# Mutating a minibinder against a bacterial toxin

The target is the toxin component of a bacterial toxin-antitoxin system.

Target sequence: MIIQWNDEKNTVLKRIRGVSFEQIVILLEENTMIDMLDHPNKEKYGNQKLMLFNIENYIYVVPAVIEGESIFLKTIYPSRKYTEKYLRDNK

Starting binder: QENYTMEGAKKAMEEFKKTGSADAMKALIKILKAVAKRPGEEAEEAVRSLAAAILLIEEKAKTDPEFRKLKQELVRIFTEADERMAQ

A model of the two together, with the target as the first chain:
Amino acid sequence: MIIQWNDEKNTVLKRIRGVSFEQIVILLEENTMIDMLDHPNKEKYGNQKLMLFNIENYIYVVPAVIEGESIFLKTIYPSRKYTEKYLRDNK
Amino acid sequence: QENYTMEGAKKAMEEFKKTGSADAMKALIKILKAVAKRPGEEAEEAVRSLAAAILLIEEKAKTDPEFRKLKQELVRIFTEADERMAQ
């Protein structure tokens, strides 16, 4: 499996969000992905999946294009909606 | 007049790289703000350019108040556009 991303975006994500695509690689290798969803905006992003990860008790969303054995990671975005759904809204 | 296209953004970026001027960066920001609101691949390209611009000025922003404000605006626009792509 080949995992790729834009290096400049990764650097900015590290600087402004304290997260990185390298962290996502580690979480994938550790089998800790919380869920994988179809992208809700099928019209604009129909071939993308949303991967959900728990990082420091908050859900981060990683949209990705998955084609065969290749994964292109688009971004890493903290989500209040999914944090409430997966970590706080139990019930 | 700035083209509100990624070609116009590339020209503004090259002007900034040549001159280092705040006015060139302001022109680039205006273009990228508009393009980043568009759907699909063009917005994705604009977000990548926003990331590149942030990195280009980050050292100067540590000591120059005008560039600090420009970096803050770049980060705001980047964050909004990048979140939109996750929705």

All structures and binding effects here are computed, so experiments might show something different.

## 1. A51→V + T79→N

In the binder, A51 on helix 3 rests against target K9 and V12, while T79 on helix 4 grazes target I16 and R17. The pair is expected to help, and this candidate becomes the working design.

V51 also reaches target E8, and N79 hydrogen-bonds to target R17, though binder R48 leaves target N6. Fuller packing, the new bond or both could explain the gain.

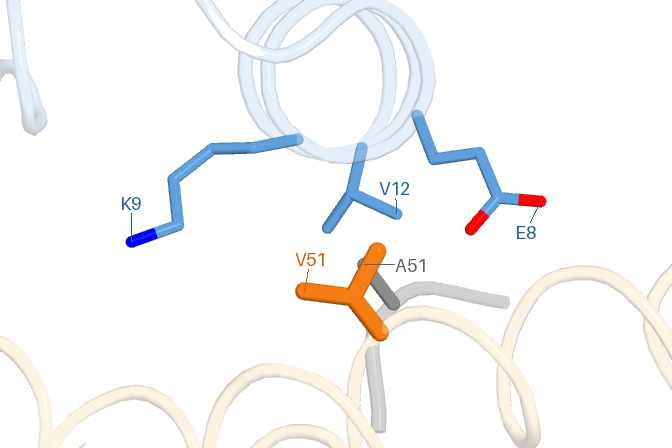
A51→V beside target E8, K9 and V12, with the old side chain gray, the new one orange and target residues blue. Here and below, any dashes link polar atoms that lie close in one sampled model; a bond that most other predictions lack is treated as absent in the text.

## 2. K11→A + E58→D + E83→I

Binder K11 has no steady target contact, E58 forms a salt bridge with target R15, and E83 lies against target Y77. These mutations are expected to help, and all three join the working design.

A11 stays out of contact. The shorter D58 keeps the bridge and adds packing against R15, while I83 offers Y77's ring a plausibly better, nonpolar partner. A backbone hydrogen bond to target H39 shifts from binder M85 to A86. No single mutation can take the credit.

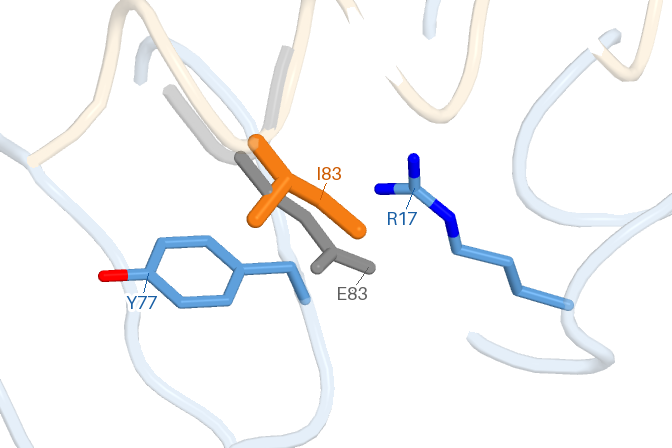
E83→I with target R17 and Y77.

## 3. F78→W + I83→R

Binder F78 nestles among target K9, V12, L13 and I16, and I83 meets target Y77. The change is expected to hurt badly and is dropped.

W78 trades target K9 for R17, while R83 still touches Y77. The larger ring may fit the hydrophobic patch poorly, or the added positive charge may be unwelcome near R17.

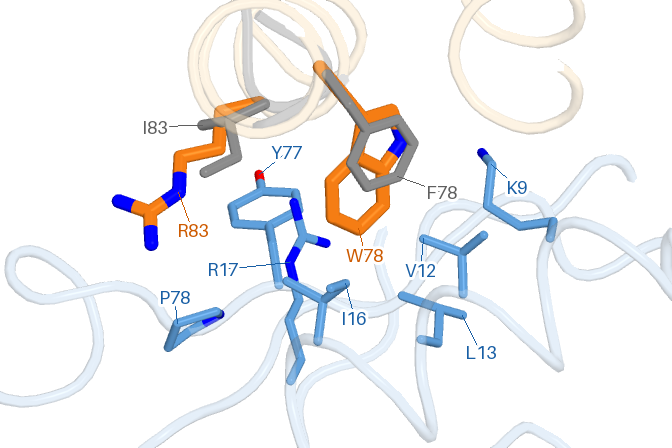
F78→W + I83→R among target K9, V12, L13, I16, R17 and Y77.

## 4. D58→A + I83→E + A86→S

Binder D58 pairs with target R15. I83 and A86 both lean on target Y77, and A86 has the backbone bond to target H39. Together, the mutations are expected to hurt greatly, so the working design stands.

A58 only brushes R15, E83 loses steady contact, and S86 keeps Y77 but not H39. Binder F78 also slips off target V12. The cost may be spread across these losses.

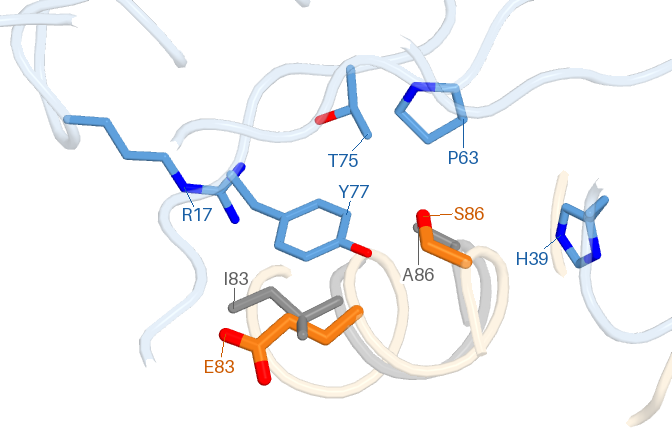
A86→S + I83→E near target R17, H39, P63, T75 and Y77.

## 5. V51→R + D58→R + A86→Y

Binder V51 touches target E8, K9 and V12, D58 bridges to target R15, and A86 meets target H39 and Y77. This combination is expected to hurt severely and is discarded.

No reliable bound arrangement emerges, so the new contacts are unknown. Arginines facing K9 and R15 could be repelled, and tyrosine may not fit where alanine does.

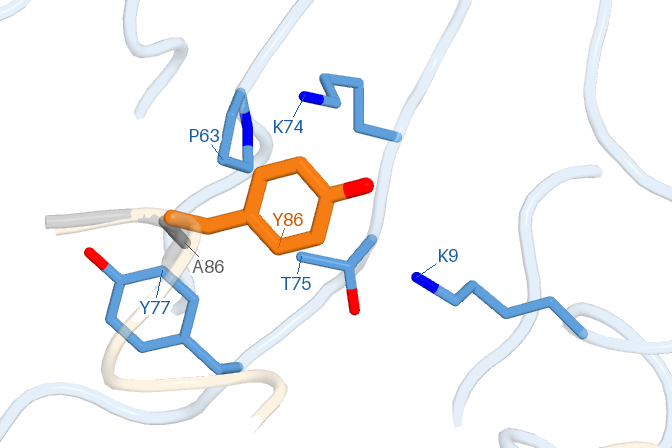
A86→Y laid onto the working design's pose, near target K9, P63, K74, T75 and Y77.

## 6. A52→L + I83→Q

Binder A52 skims target E8, and I83 sits against target Y77. The two mutations are expected to hurt a great deal, and neither is kept.

L52 now presses on E8, and Q83 retains Y77, so the contacts alone do not explain the drop. Crowding an acid with leucine, or giving the ring a more polar neighbor, might contribute.

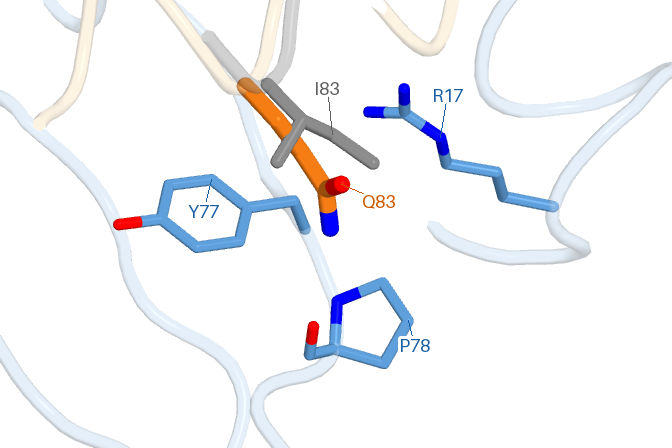
I83→Q beside target R17, Y77 and P78.

## 7. A24→K + E45→Q

Neither binder A24 on helix 2 nor E45 on helix 3 steadily touches the target. Predicted binding is essentially unchanged, and the working design stays.

K24 and Q45 also lie outside the interface, which probably explains why the shift in charge matters little.

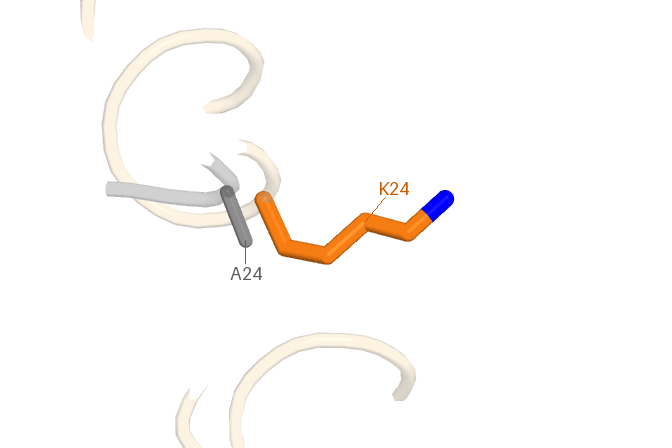
A24→K, with no target residue near enough to draw.

## 8. A27→L + K71→Y

Binder A27 on helix 2 and K71 on helix 4 make no lasting target contact. Replacing them is expected to make little difference, and the candidate is set aside.

L27 remains out of contact, while Y71 just reaches target I16, apparently too lightly to matter.

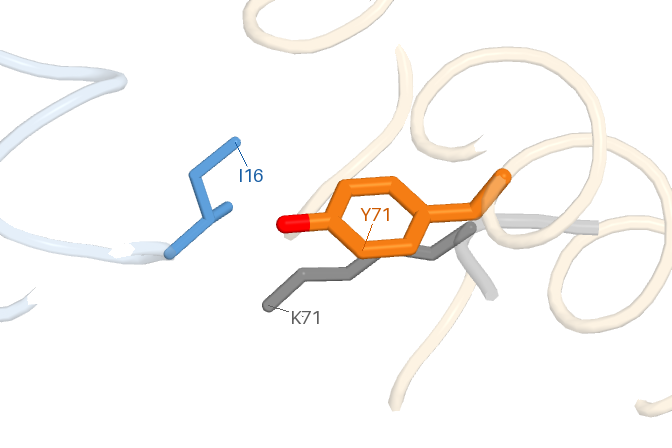
K71→Y with target I16.

## 9. D58→A + K69→R

Binder D58 packs and pairs with target R15, whereas K69 has no steady target partner. The mutations are expected to hurt sharply and are not adopted.

The binder cannot be placed with confidence. Alanine cannot form the salt bridge, but its effect is not separated from that of R69, and the size of the loss is unexplained.

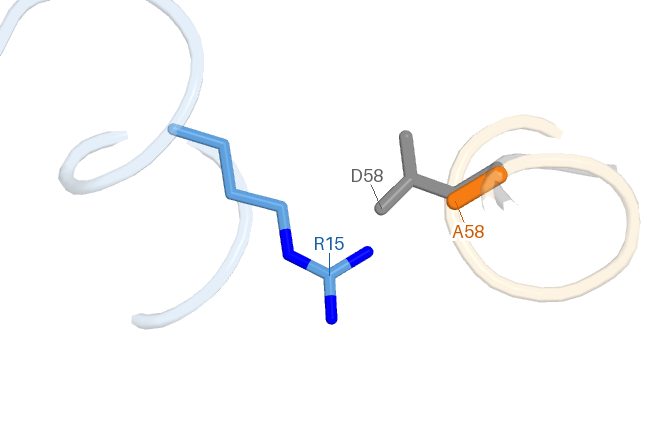
D58→A with target R15.

## 10. V51→I + D58→L + N79→T

Binder V51 lies against target E8, K9 and V12, D58 pairs with target R15, and N79 bonds to target R17. This set is expected to hurt, leaving the working design in place.

I51 keeps the same partners. L58 touches R15 without a bridge, and binder K62 now sits close to that like charge. T79 only grazes target I16 and R17. Poorer polar pairing is a plausible cause.

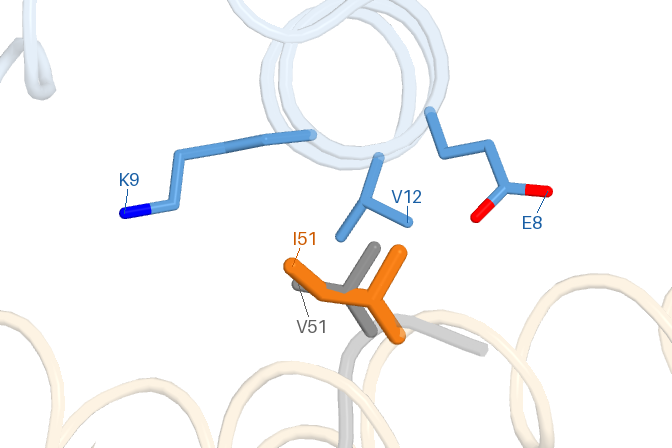
V51→I against target E8, K9 and V12.

## 11. V51→I + A52→R + L55→V

On binder helix 3, V51 contacts target E8, K9 and V12, A52 brushes E8, and L55 covers target E8, T11 and V12. The trio is expected to hurt and is not carried forward.

I51 holds its contacts and R52 gains a salt bridge to E8, but V55 only skims target T11, V12 and R15. Losing leucine's reach may outweigh the new bridge.

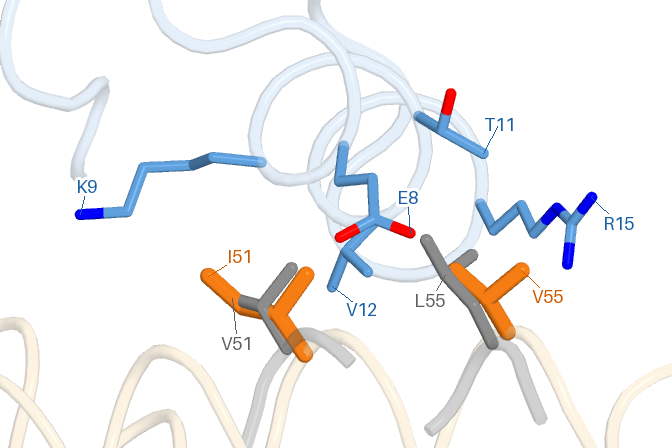
V51→I + L55→V facing target E8, K9, T11, V12 and R15.

## 12. V51→E + F78→I

Binder V51 and F78 share target K9 and V12, with V51 also touching target E8, and F78 target L13 and I16. Changing both is expected to hurt heavily, and the candidate is dropped.

E51 bridges to K9 but leaves E8, and I78 merely brushes target R17. Binder I54 and L55 lose target V12 and T11 respectively, and the bond to target H39 returns to binder M85. The charge pair seems unable to replace so much packing.

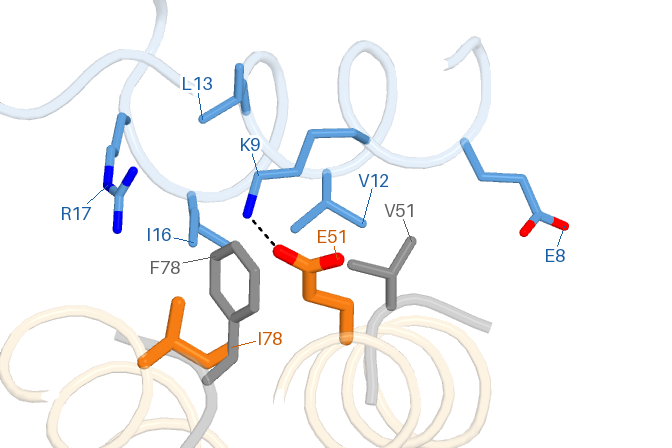
V51→E + F78→I among target E8, K9, V12, L13, I16 and R17.

## 13. E2→S + D58→A + M85→A

Binder E2 sits in a loop without steady target contact, D58 bridges to target R15, and M85 grazes target Y45. The expected effect is about neutral, so the working design is retained.

S2 stays out of contact, A85 still grazes Y45, A58 hardly reaches R15, and binder F78 loses target K9. The bridge appears dispensable here, suggesting that D58→A alone does not account for candidates 4 and 9.

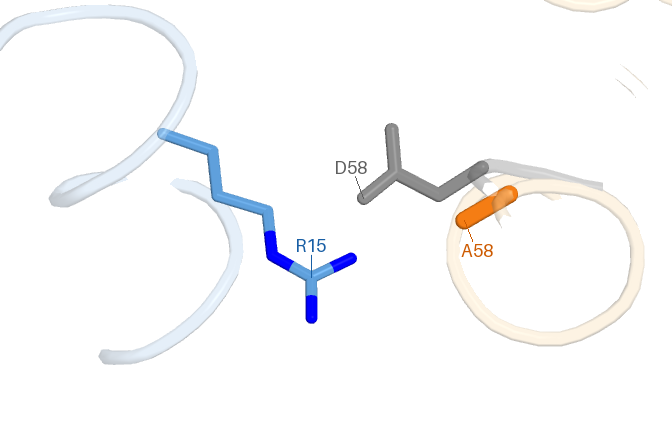
D58→A next to target R15.

## 14. I54→L + L55→F

Binder I54 rests on target V12, and L55 spans target E8, T11 and V12. These mutations are expected to hurt severely and are discarded.

No dependable pose is found. Both side chains remain hydrophobic, so shape and size probably matter against this target helix.

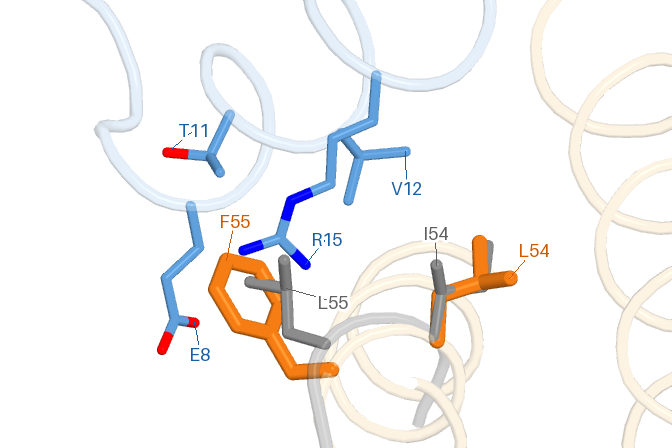
L55→F + I54→L with target E8, T11, V12 and R15.

## 15. E44→M + D82→A

Binder E44 forms a salt bridge with target K74. D82 bridges to target K9 and R17, and both touches and hydrogen-bonds to target T75. Removing the two acids is expected to hurt greatly, so both stay.

The candidate's placement is uncertain. Neither replacement can make salt bridges or side-chain hydrogen bonds, a likely reason, though their shares cannot be separated.

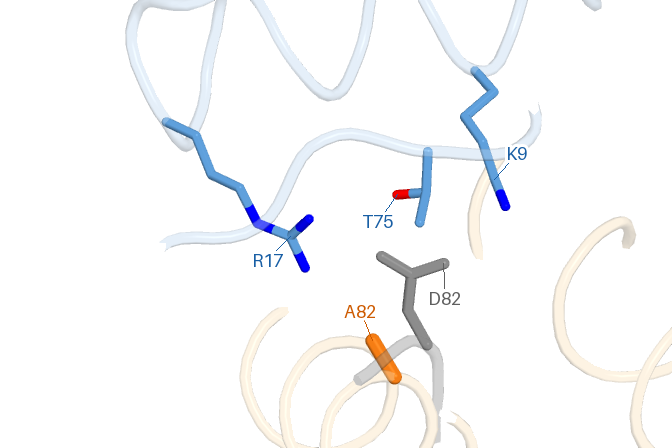
D82→A laid onto the working design's pose, with target K9, R17 and T75.

## 16. E44→Y + A86→T

Binder E44 pairs with target K74, while A86 touches target Y77 and has a backbone bond to target H39. The pair is expected to hurt badly and is not kept.

Y44 only brushes target Y45 and K74, T86 shifts to target P63 and T75, and binder V51 loses target K9. The missing bridge may be responsible, or branched threonine may displace the helix end.

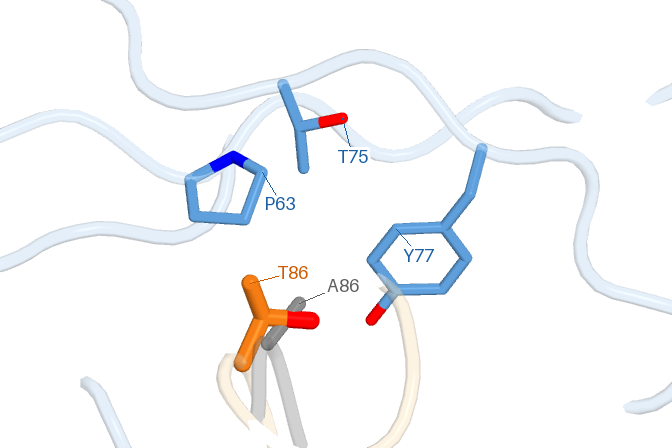
A86→T near target P63, T75 and Y77.

## 17. L55→K + N79→Q + D82→N

Binder L55 covers target E8, T11 and V12, N79 bonds to target R17, and D82 links target K9, R17 and T75. The change is expected to hurt a great deal, and the working design stands.

No trustworthy complex results. Lysine would bring charge against nonpolar V12, and N82 lacks the charge for salt bridges. Either could contribute, as could the longer Q79.

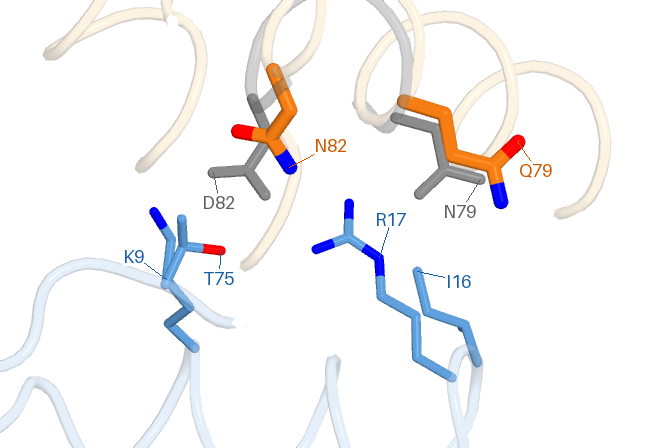
D82→N + N79→Q laid onto the working design's pose, near target K9, I16, R17 and T75.

## 18. V51→A + D58→E

Binder V51, against target E8, K9 and V12, and D58, paired with target R15, return to their starting identities. The reversal is expected to hurt and is not adopted.

A51 loses K9, and E58 keeps the bridge without the packing, although binder R48 regains target N6. At least one of V51 and D58 therefore seems useful, perhaps through a closer fit.

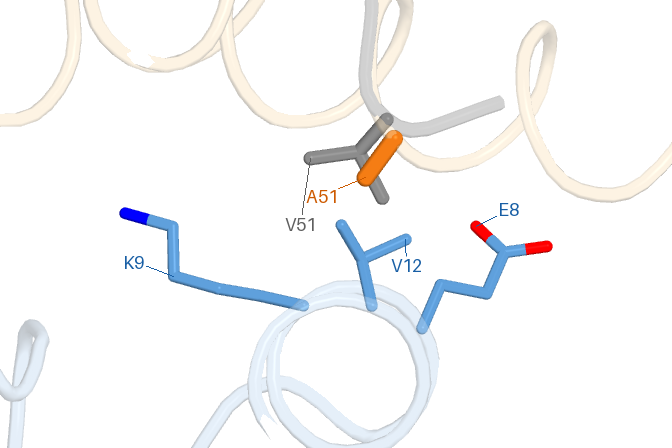
V51→A beside target E8, K9 and V12.

## The final design and what the predictions favor

Candidate 2 is the best overall. It carries K11→A + A51→V + E58→D + T79→N + E83→I and is predicted to bind far better than the start, with a confidently modelled interface.

Final binder: QENYTMEGAKAAMEEFKKTGSADAMKALIKILKAVAKRPGEEAEEAVRSLVAAILLIDEKAKTDPEFRKLKQELVRIFNEADIRMAQ

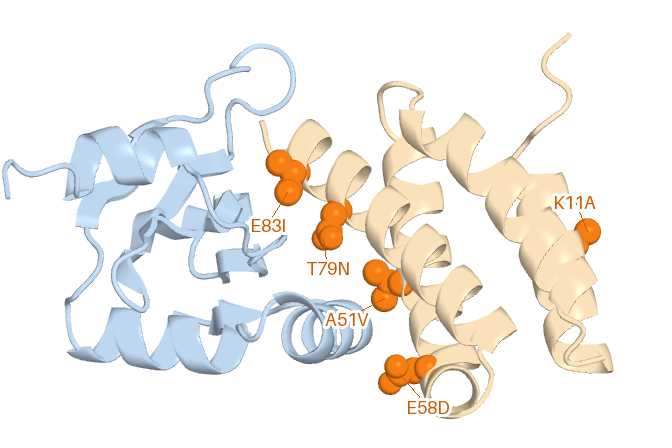
The final complex, with the target pale blue, the binder pale orange and side chains that differ from the start as orange spheres.

The predictions favor closely fitted hydrophobic side chains against the target helix bearing V12, L13 and I16: binder V51, I54, L55, V75 and F78. Around them, they favor binder acids facing target bases, with D82 at K9 and R17, E44 at K74 and, less consistently, D58 at R15. Binder N79 adds a hydrogen bond to target R17, while nonpolar I83 and small A86 suit target Y77.

Because the mutations come in groups, advice on single positions is inferred. On the binder, the predictions disfavor charge at 51 or 55, reshaping 54, 55 or 78, removing the acids at 44 and 82, polar residues at 83, and added bulk at 52 or 86. They also favor preserving hydrophobic packing over gaining a salt bridge at its expense.